Researcher: I have a two-helix minibinder posed against an ankyrin repeat domain-containing protein. The sequences first.

Target: MMTLRHLLPTGLLTLATLYLAGAAYNLHRLDIEQALVCADEGGLLIPAAAQVCRAYVFQLRGTADDIARLQAGAGMGFVVQGRASAQHKAELVAFFQARGLDINQPDAQGWLPLHASILARQPDEVAILLAHGADPLRVNNQQQTALALAQALQQRKPDTKMQRIIALLQARPAAGH
Starting binder: GSRRILRALIRALQEALRRRAEVRRKIKKTEESAEEDEDAPMPIRYDRRELLSVEMDIQMLIVIIVVFVAVERSA

The two are predicted to dock like this:
Amino acid sequence: MMTLRHLLPTGLLTLATLYLAGAAYNLHRLDIEQALVCADEGGLLIPAAAQVCRAYVFQLRGTADDIARLQAGAGMGFVVQGRASAQHKAELVAFFQARGLDINQPDAQGWLPLHASILARQPDEVAILLAHGADPLRVNNQQQTALALAQALQQRKPDTKMQRIIALLQARPAAGH
Amino acid sequence: GSRRILRALIRALQEALRRRAEVRRKIKKTEESAEEDEDAPMPIRYDRRELLSVEMDIQMLIVIIVVFVAVERSA
């Protein structure tokens, strides 16, 4: 029977123990925005923590306090952005929407989620938002609908991603428009 | 030994703090460009995600260093 001490140098065991203690302490202290960043790209010093953070978000977060913080701050636009797959982004949007996060409310900086994703030239985000009830007829501070904004951006800098966004907006007029 | 581990942790913290300063400068430059270009504000949101990531690393390193020092003093 081999002991654990023969398999692990003392320095490595010390580092592993320190990491686990720090991770345990910090994980439950994350605010919802930090938890979402961790779920998207990792945190707690390592990218592999993304899997743990993702489980943490879906199983333990989404509380009323989390919704209130997101609604007062970065909003649904923060939820939909990031490096995760389109499927995982859609799951997050559905998760927070079911818990009361408003897909049509501007963030603290005044950005409607749909308009923010158009500015970022992200067709997958636009498609996800439209599928979950983002209203393409809402206007920004310059009185632009989503389509008007996308067409203006396409005229200034033509781009295949913006062409896809325009197609998405034209294919799904609200309530049969 | 132990002193090498502590020195490595402190260097990691110093690098993370340098990265935070760099990201903060990037956010400031993006905000200045947004005042000149109506289409610029969206990059600020992506820079904030990077800032949150770096701040999580800093918090982790501080806790690890504090626990390491406390354990070494107990030995």

How does the starting design sit?

Modeller: Almost entirely through its long second helix. Near the start of that helix, binder D39 pairs with target R156 and M42 packs on W111 and L119. In the middle, R49 forms a salt bridge with D40, while L52 and M56 fill a greasy stretch around V37 and F78. Further along, D57 hydrogen-bonds to the backbone of L45, M60 packs among Y19, A23 and L44, and F68 reaches T14 and L18. Everything here, poses and binding effects alike, is computed, not measured.

Researcher: The first mutant combines E38D, P41F and M60Q, all on helix 2. What happens to binding of the target?

Modeller: It probably improves, so this mutant becomes the parent. E38 only grazes Q142, and D38 finds no lasting partner. P41 touches nothing, while F41 lightly meets L119. The clearest change is at 60: M60 only packs, whereas Q60 keeps most of that packing and adds hydrogen bonds to N26 and to the backbone of Y19 and A23. A polar side chain that still fills the space may explain the gain, though the three swaps aren't separated.

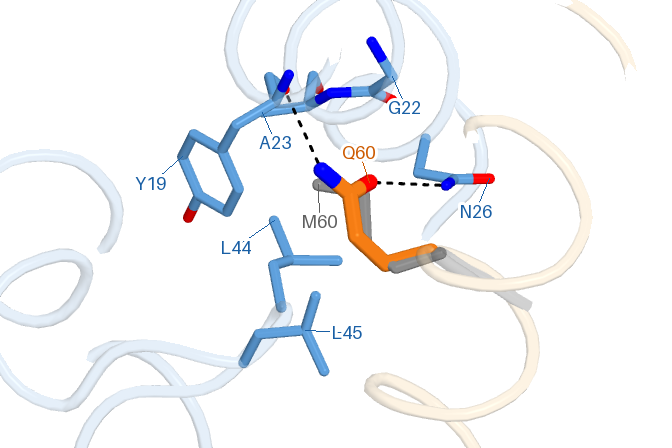
M60Q beside target residues Y19, G22, A23, N26, L44 and L45, with the old side chain in gray, the new one in orange and the target's residues in blue. Throughout, dashed lines are the polar contacts of just the one model drawn; the text counts only contacts that most of the models share.

Researcher: Next, M56I with Q59A. Would that mutant be preferred over the parent?

Modeller: No; neither is predicted to bind better, and the parent stays. M56 packs on L30, Q34, V37 and C38. I56 keeps the first two but trades V37 and C38 for G43 and L44. At 59, the hydrogen bond to N26 comes from the binder's own backbone, so it survives the loss of the glutamine side chain. My inference is that one set of contacts roughly replaces the other.

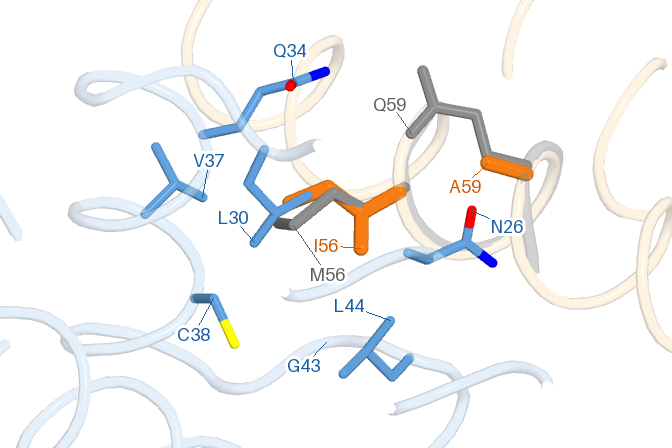
M56I and Q59A, with target residues N26, L30, Q34, V37, C38, G43 and L44.

Researcher: Now M56I returns, this time with L61I. How would you characterise the impact on the bound state?

Modeller: It is predicted to be destabilised, so the parent is kept. I56 makes the same trade as before, and I61 still packs on L45, as L61 does. Nearby, R45 loses its salt bridge with E125 and gains a hydrogen bond to Q81. The contacts at the swapped positions don't say why this pairing does worse than the last one.

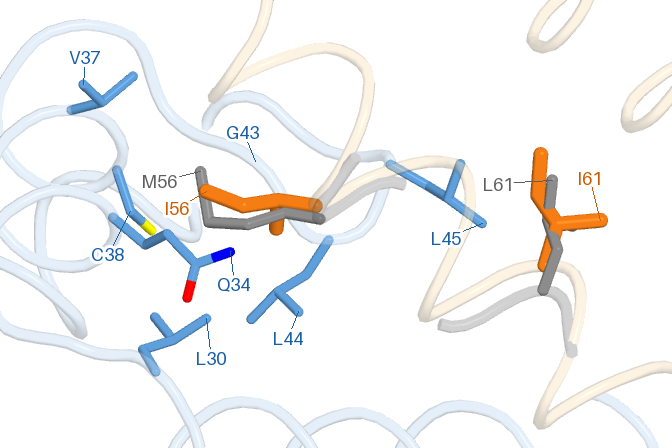
M56I and L61I, with target residues L30, Q34, V37, C38, G43, L44 and L45.

Researcher: What does the L9M, M56I and Q60M mutant do to binding?

Modeller: It is predicted to weaken it, and the parent stands. Position 9 is on helix 1 and touches nothing before or after. I56 keeps L30, Q34 and V37 but loses C38. M60 packs well, N26 included, yet all of Q60's hydrogen bonds go. Losing that polar pairing is a plausible reason, and it agrees with the first mutant, but M56I may contribute too.

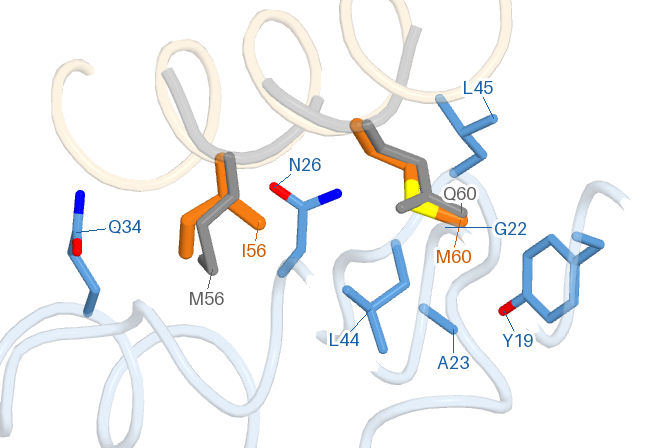
Q60M and M56I, with target residues Y19, G22, A23, N26, Q34, L44 and L45.

Researcher: Then L52I, Q60N and V63T together. Where does this mutant land relative to the parent?

Modeller: Far below it, by prediction, so nothing is carried forward. I52 gives up E33 but gains Q34. N60 keeps only a hydrogen bond to the backbone of G43, losing the Y19, A23 and N26 bonds and the packing. T63 swaps V63's packing on Y25 for a hydrogen bond to N26. Asparagine is shorter than glutamine, which may be why N60 loses so much, but the damage can't be assigned to one swap.

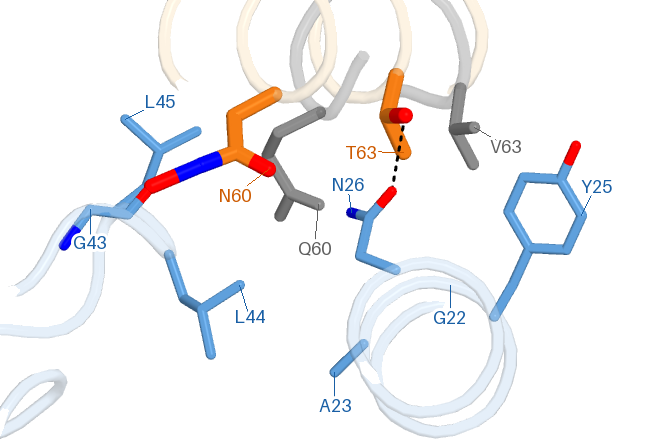
Q60N and V63T, with target residues G22, A23, Y25, N26, G43, L44 and L45.

Researcher: S53E and Q59E add two acids to helix 2. What happens to binding?

Modeller: It probably deteriorates, and by a lot; the parent remains. S53 sits lightly against V37 and G42, while E53 lies close to the target's E41. Q59's backbone hydrogen bond to N26 disappears, and E59 only grazes R29. Repulsion between E53 and E41 is a likely contributor, with the lost N26 bond another candidate.

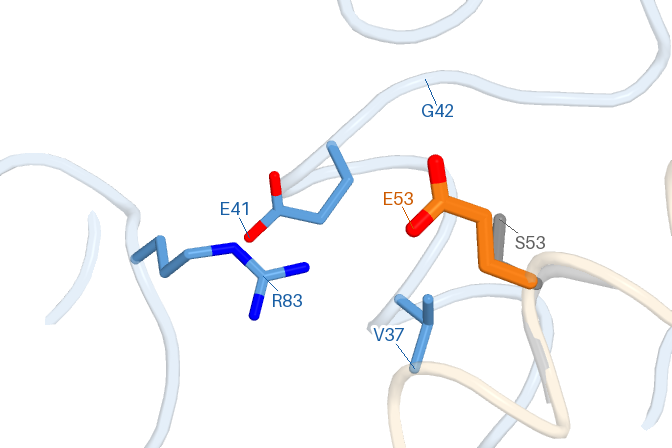
S53E, with target residues V37, E41, G42 and R83.

Researcher: And M42D, S53L and D57N? Is that mutant preferred over the parent?

Modeller: No; the two are predicted to bind about equally, so the parent doesn't change. M42 grazes L119, and D42 packs on A120 instead. L53 touches V37 and G42 as S53 does, and also reaches E41 and G43, all lightly. N57 keeps D57's side-chain hydrogen bonds to the backbone of L44 and L45. That fits a level result: the amide is uncharged but still polar enough to hold those bonds.

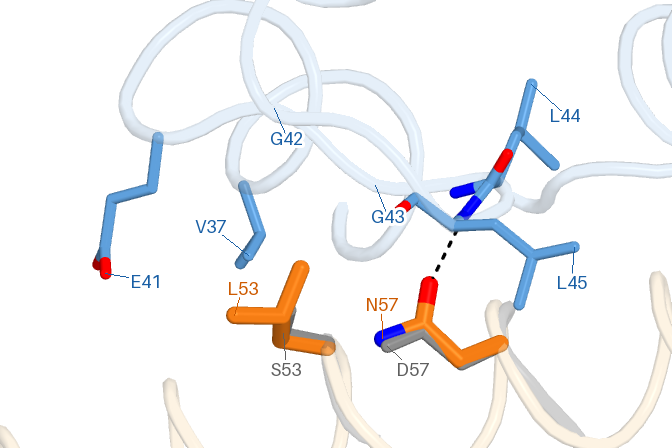
D57N and S53L, with target residues V37, E41, G42, G43, L44 and L45.

Researcher: Y46Q with Q59A, both on helix 2. What is the impact on the bound state?

Modeller: It is predicted to be stabilised, and this mutant becomes the new parent. Y46 packs on G82, while Q46 has no lasting contact. A59 keeps the backbone hydrogen bond to N26, as it does in the earlier mutant. L52 also picks up Q34. These contacts don't really explain the gain, and the two swaps aren't tested apart.

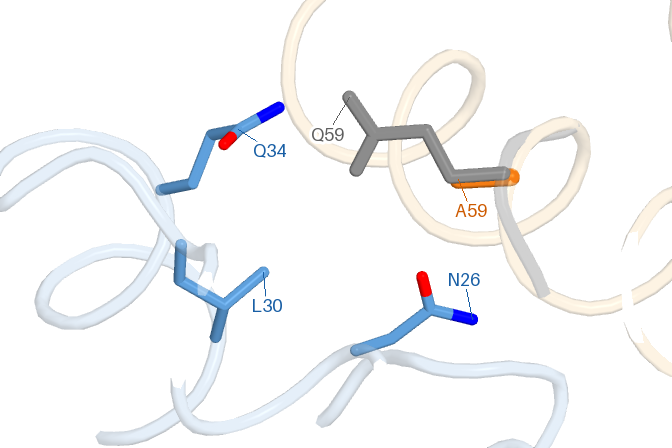
Q59A, with target residues N26, L30 and Q34.

Researcher: From that parent, D38V and S53L. What do they do to binding?

Modeller: Nothing notable; binding is expected to hold steady, and the parent stays. In this parent D38 packs on L153 and forms a salt bridge with R156. V38 loses both and packs on L119. L53 again makes only light contacts, now including E41 and G42. Greasy packing may offset the lost charge pair at 38.

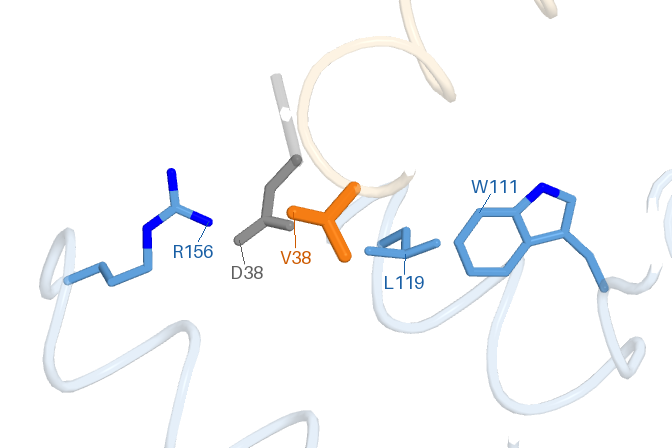
D38V, with the old binder laid onto the new pose and target residues W111, L119 and R156.

Researcher: R4D on helix 1 and F41M on helix 2. Where does that mutant land?

Modeller: On par with the parent, by prediction, so the parent is unchanged. Position 4 has no lasting contact with either residue. F41 packs on A116, L119 and A120; M41 keeps all three and adds W111. One large greasy side chain seems to substitute for another here.

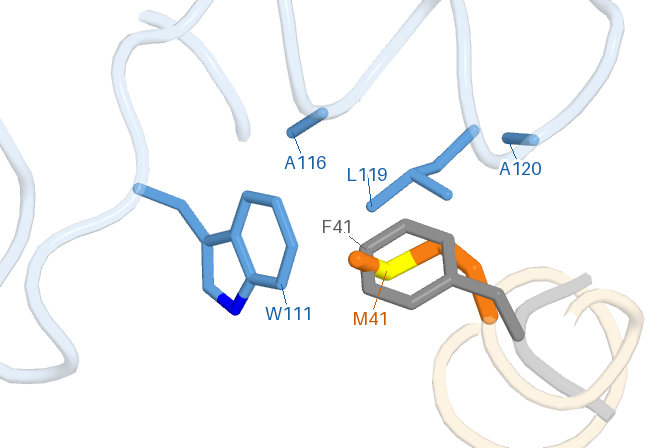
F41M, with target residues W111, A116, L119 and A120.

Researcher: What happens to binding with L52V and D57E?

Modeller: It probably deteriorates severely, and the parent is kept. V52 is smaller and loses E33 and F78, keeping Q34 and V37. E57 keeps the charge but loses every lasting contact, including the hydrogen bonds to the backbone of L44 and L45. Q60 also lets go of Y19 and A23. Lost bulk at 52 and a longer acid at 57 are both plausible causes.

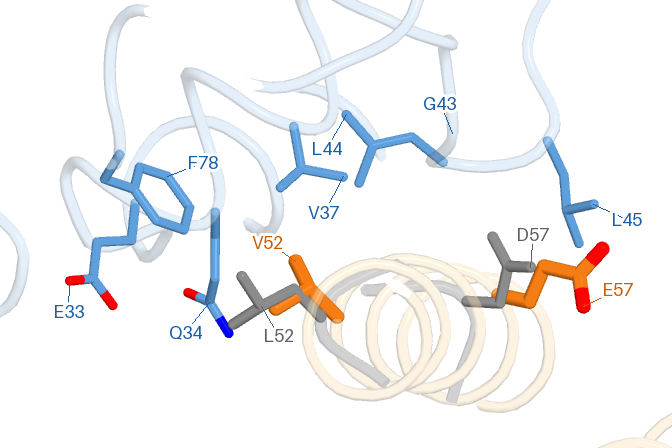
L52V and D57E, with target residues E33, Q34, V37, G43, L44, L45 and F78.

Researcher: D38Q and D57V: would this mutant be preferred?

Modeller: No, the parent is predicted to bind better, and it stays. Q38 leaves L153 and R156 for W111 and L119, while neighbouring D39 takes over the salt bridge with R156. V57 still packs on L45 but can't make D57's hydrogen bonds. I suspect 57 more, since D38V also gives up the R156 pair without a predicted loss.

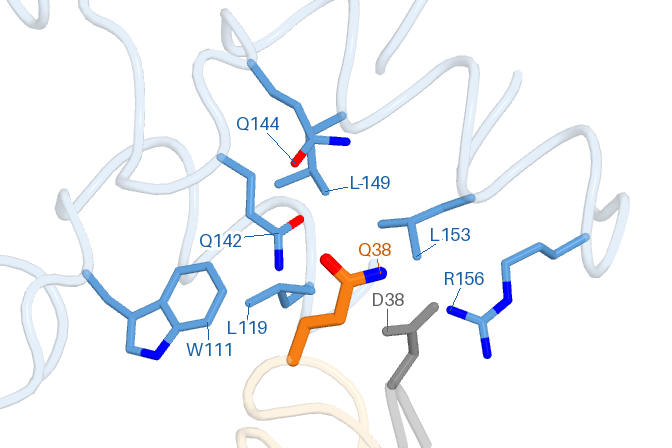
D38Q, with the old binder laid onto the new pose and target residues W111, L119, Q142, Q144, L149, L153 and R156.

Researcher: Now something bulkier: D38W, M56R and D57W. How is the bound state affected?

Modeller: It is predicted to be strongly destabilised, so the parent holds. W38 packs widely, on W111, L119, L149, A152, L153 and R156. R56 gains a salt bridge with E41 and a hydrogen bond to the backbone of G42, but loses Q34, V37 and G43. W57 packs on L45 without D57's hydrogen bonds. The whole pose shifts, so blame can't be pinned on one swap; size and lost polar bonds may both matter.

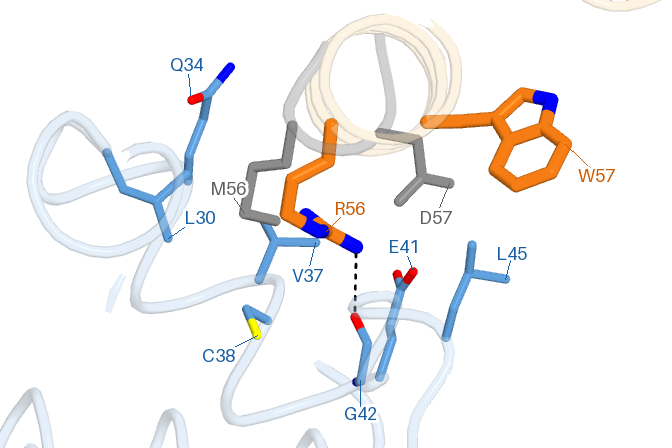
M56R and D57W, with target residues L30, Q34, V37, C38, E41, G42 and L45.

Researcher: What does the L52Y, D57M and F68G mutant do?

Modeller: It is predicted to weaken binding greatly, and the parent remains. Y52 keeps all of L52's packing and adds a hydrogen bond to E33, so its contacts alone show no fault. M57 packs on L45 but loses the hydrogen bonds to L44 and L45. G68 has no side chain to replace F68's packing on L18. Those two losses are the likelier reasons, though a cost from Y52 isn't excluded.

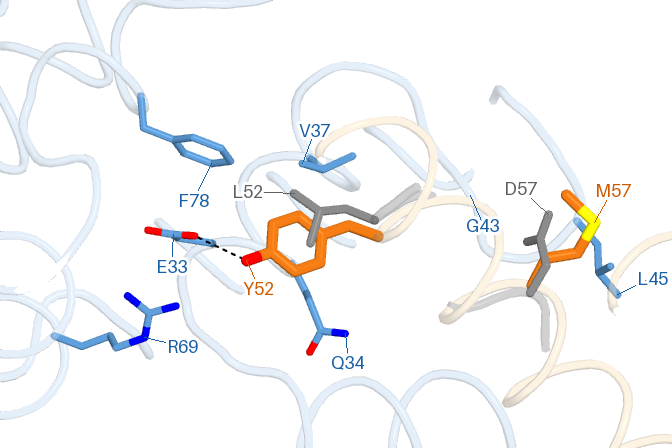
L52Y and D57M, with target residues E33, Q34, V37, G43, L45, R69 and F78.

Researcher: M56I and D57N have each appeared before. Where does the mutant carrying both land?

Modeller: Below the parent, by prediction, so neither is adopted. I56 again gives up V37 and C38 and gains L44. N57 again keeps its hydrogen bonds to the backbone of L44 and L45. The poorer fit of isoleucine may cost something, but this mutant can't separate the two.

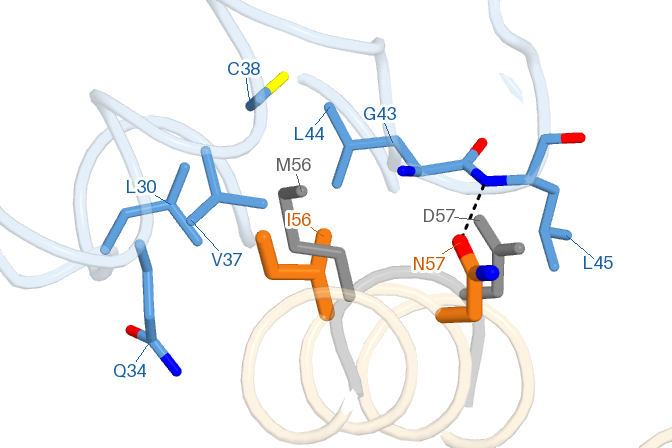
M56I and D57N, with target residues L30, Q34, V37, C38, G43, L44 and L45.

Researcher: And D39A with F41L?

Modeller: Binding probably stays level, and the parent is retained. D39 pairs with K157, while A39 only grazes L119 and L153. F41's packing on A116, L119 and A120 becomes L41 packing on W111. D38 now also contacts W111 and L119, which may make up for the losses.

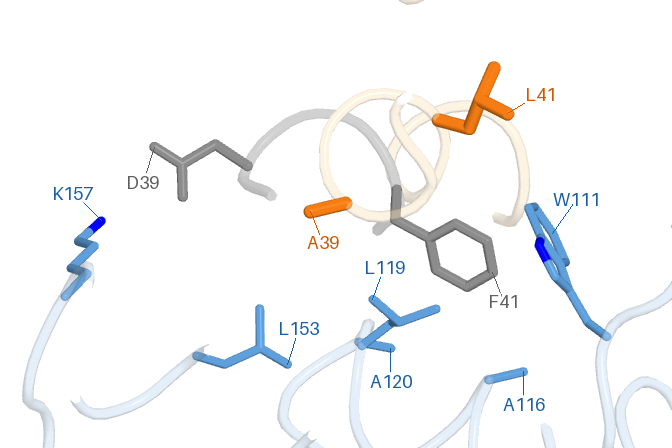
F41L and D39A, with target residues W111, A116, L119, A120, L153 and K157.

Researcher: So which design ends up best?

Modeller: The parent from the Y46Q and Q59A mutant. It carries E38D, P41F, Y46Q, Q59A and M60Q, and is predicted to bind far better than the start.

Best design: GSRRILRALIRALQEALRRRAEVRRKIKKTEESAEEDDDAFMPIRQDRRELLSVEMDIAQLIVIIVVFVAVERSA

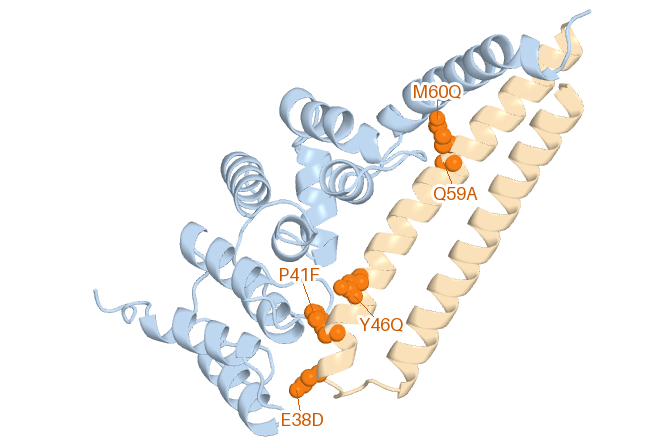
The whole final complex, with the target in pale blue, the binder in pale orange, and the side chains that differ from the start as orange spheres.

Researcher: What does this target want from a binder?

Modeller: The predictions favor a helix that is greasy where it meets the target's greasy patches and polar where it meets exposed backbone. Position 60 carries much of this: glutamine packs and hydrogen-bonds around Y19, A23 and N26, and the mutants with methionine or asparagine there do worse. Position 57 needs a short polar side chain for the backbone of L44 and L45. Aspartate is the safe choice and asparagine may be tolerated, but every mutant with glutamate, valine, tryptophan or methionine there loses ground.

At 52, keep leucine against V37 and F78; isoleucine, valine and tyrosine all appear only in much weaker mutants, always alongside other swaps. At 56, methionine looks safer than isoleucine, which is level once and worse in its other mutants. Keep F68 on L18, with the caveat that its loss is tested only in company.

The start of the helix is more forgiving. Position 41 accepts phenylalanine, methionine or leucine near L119 and W111, and 38 tolerates aspartate or valine. Position 59 can be alanine, because its bond to N26 comes from the backbone. Avoid placing an acid at 53, near the target's E41; serine or leucine is predicted to serve there.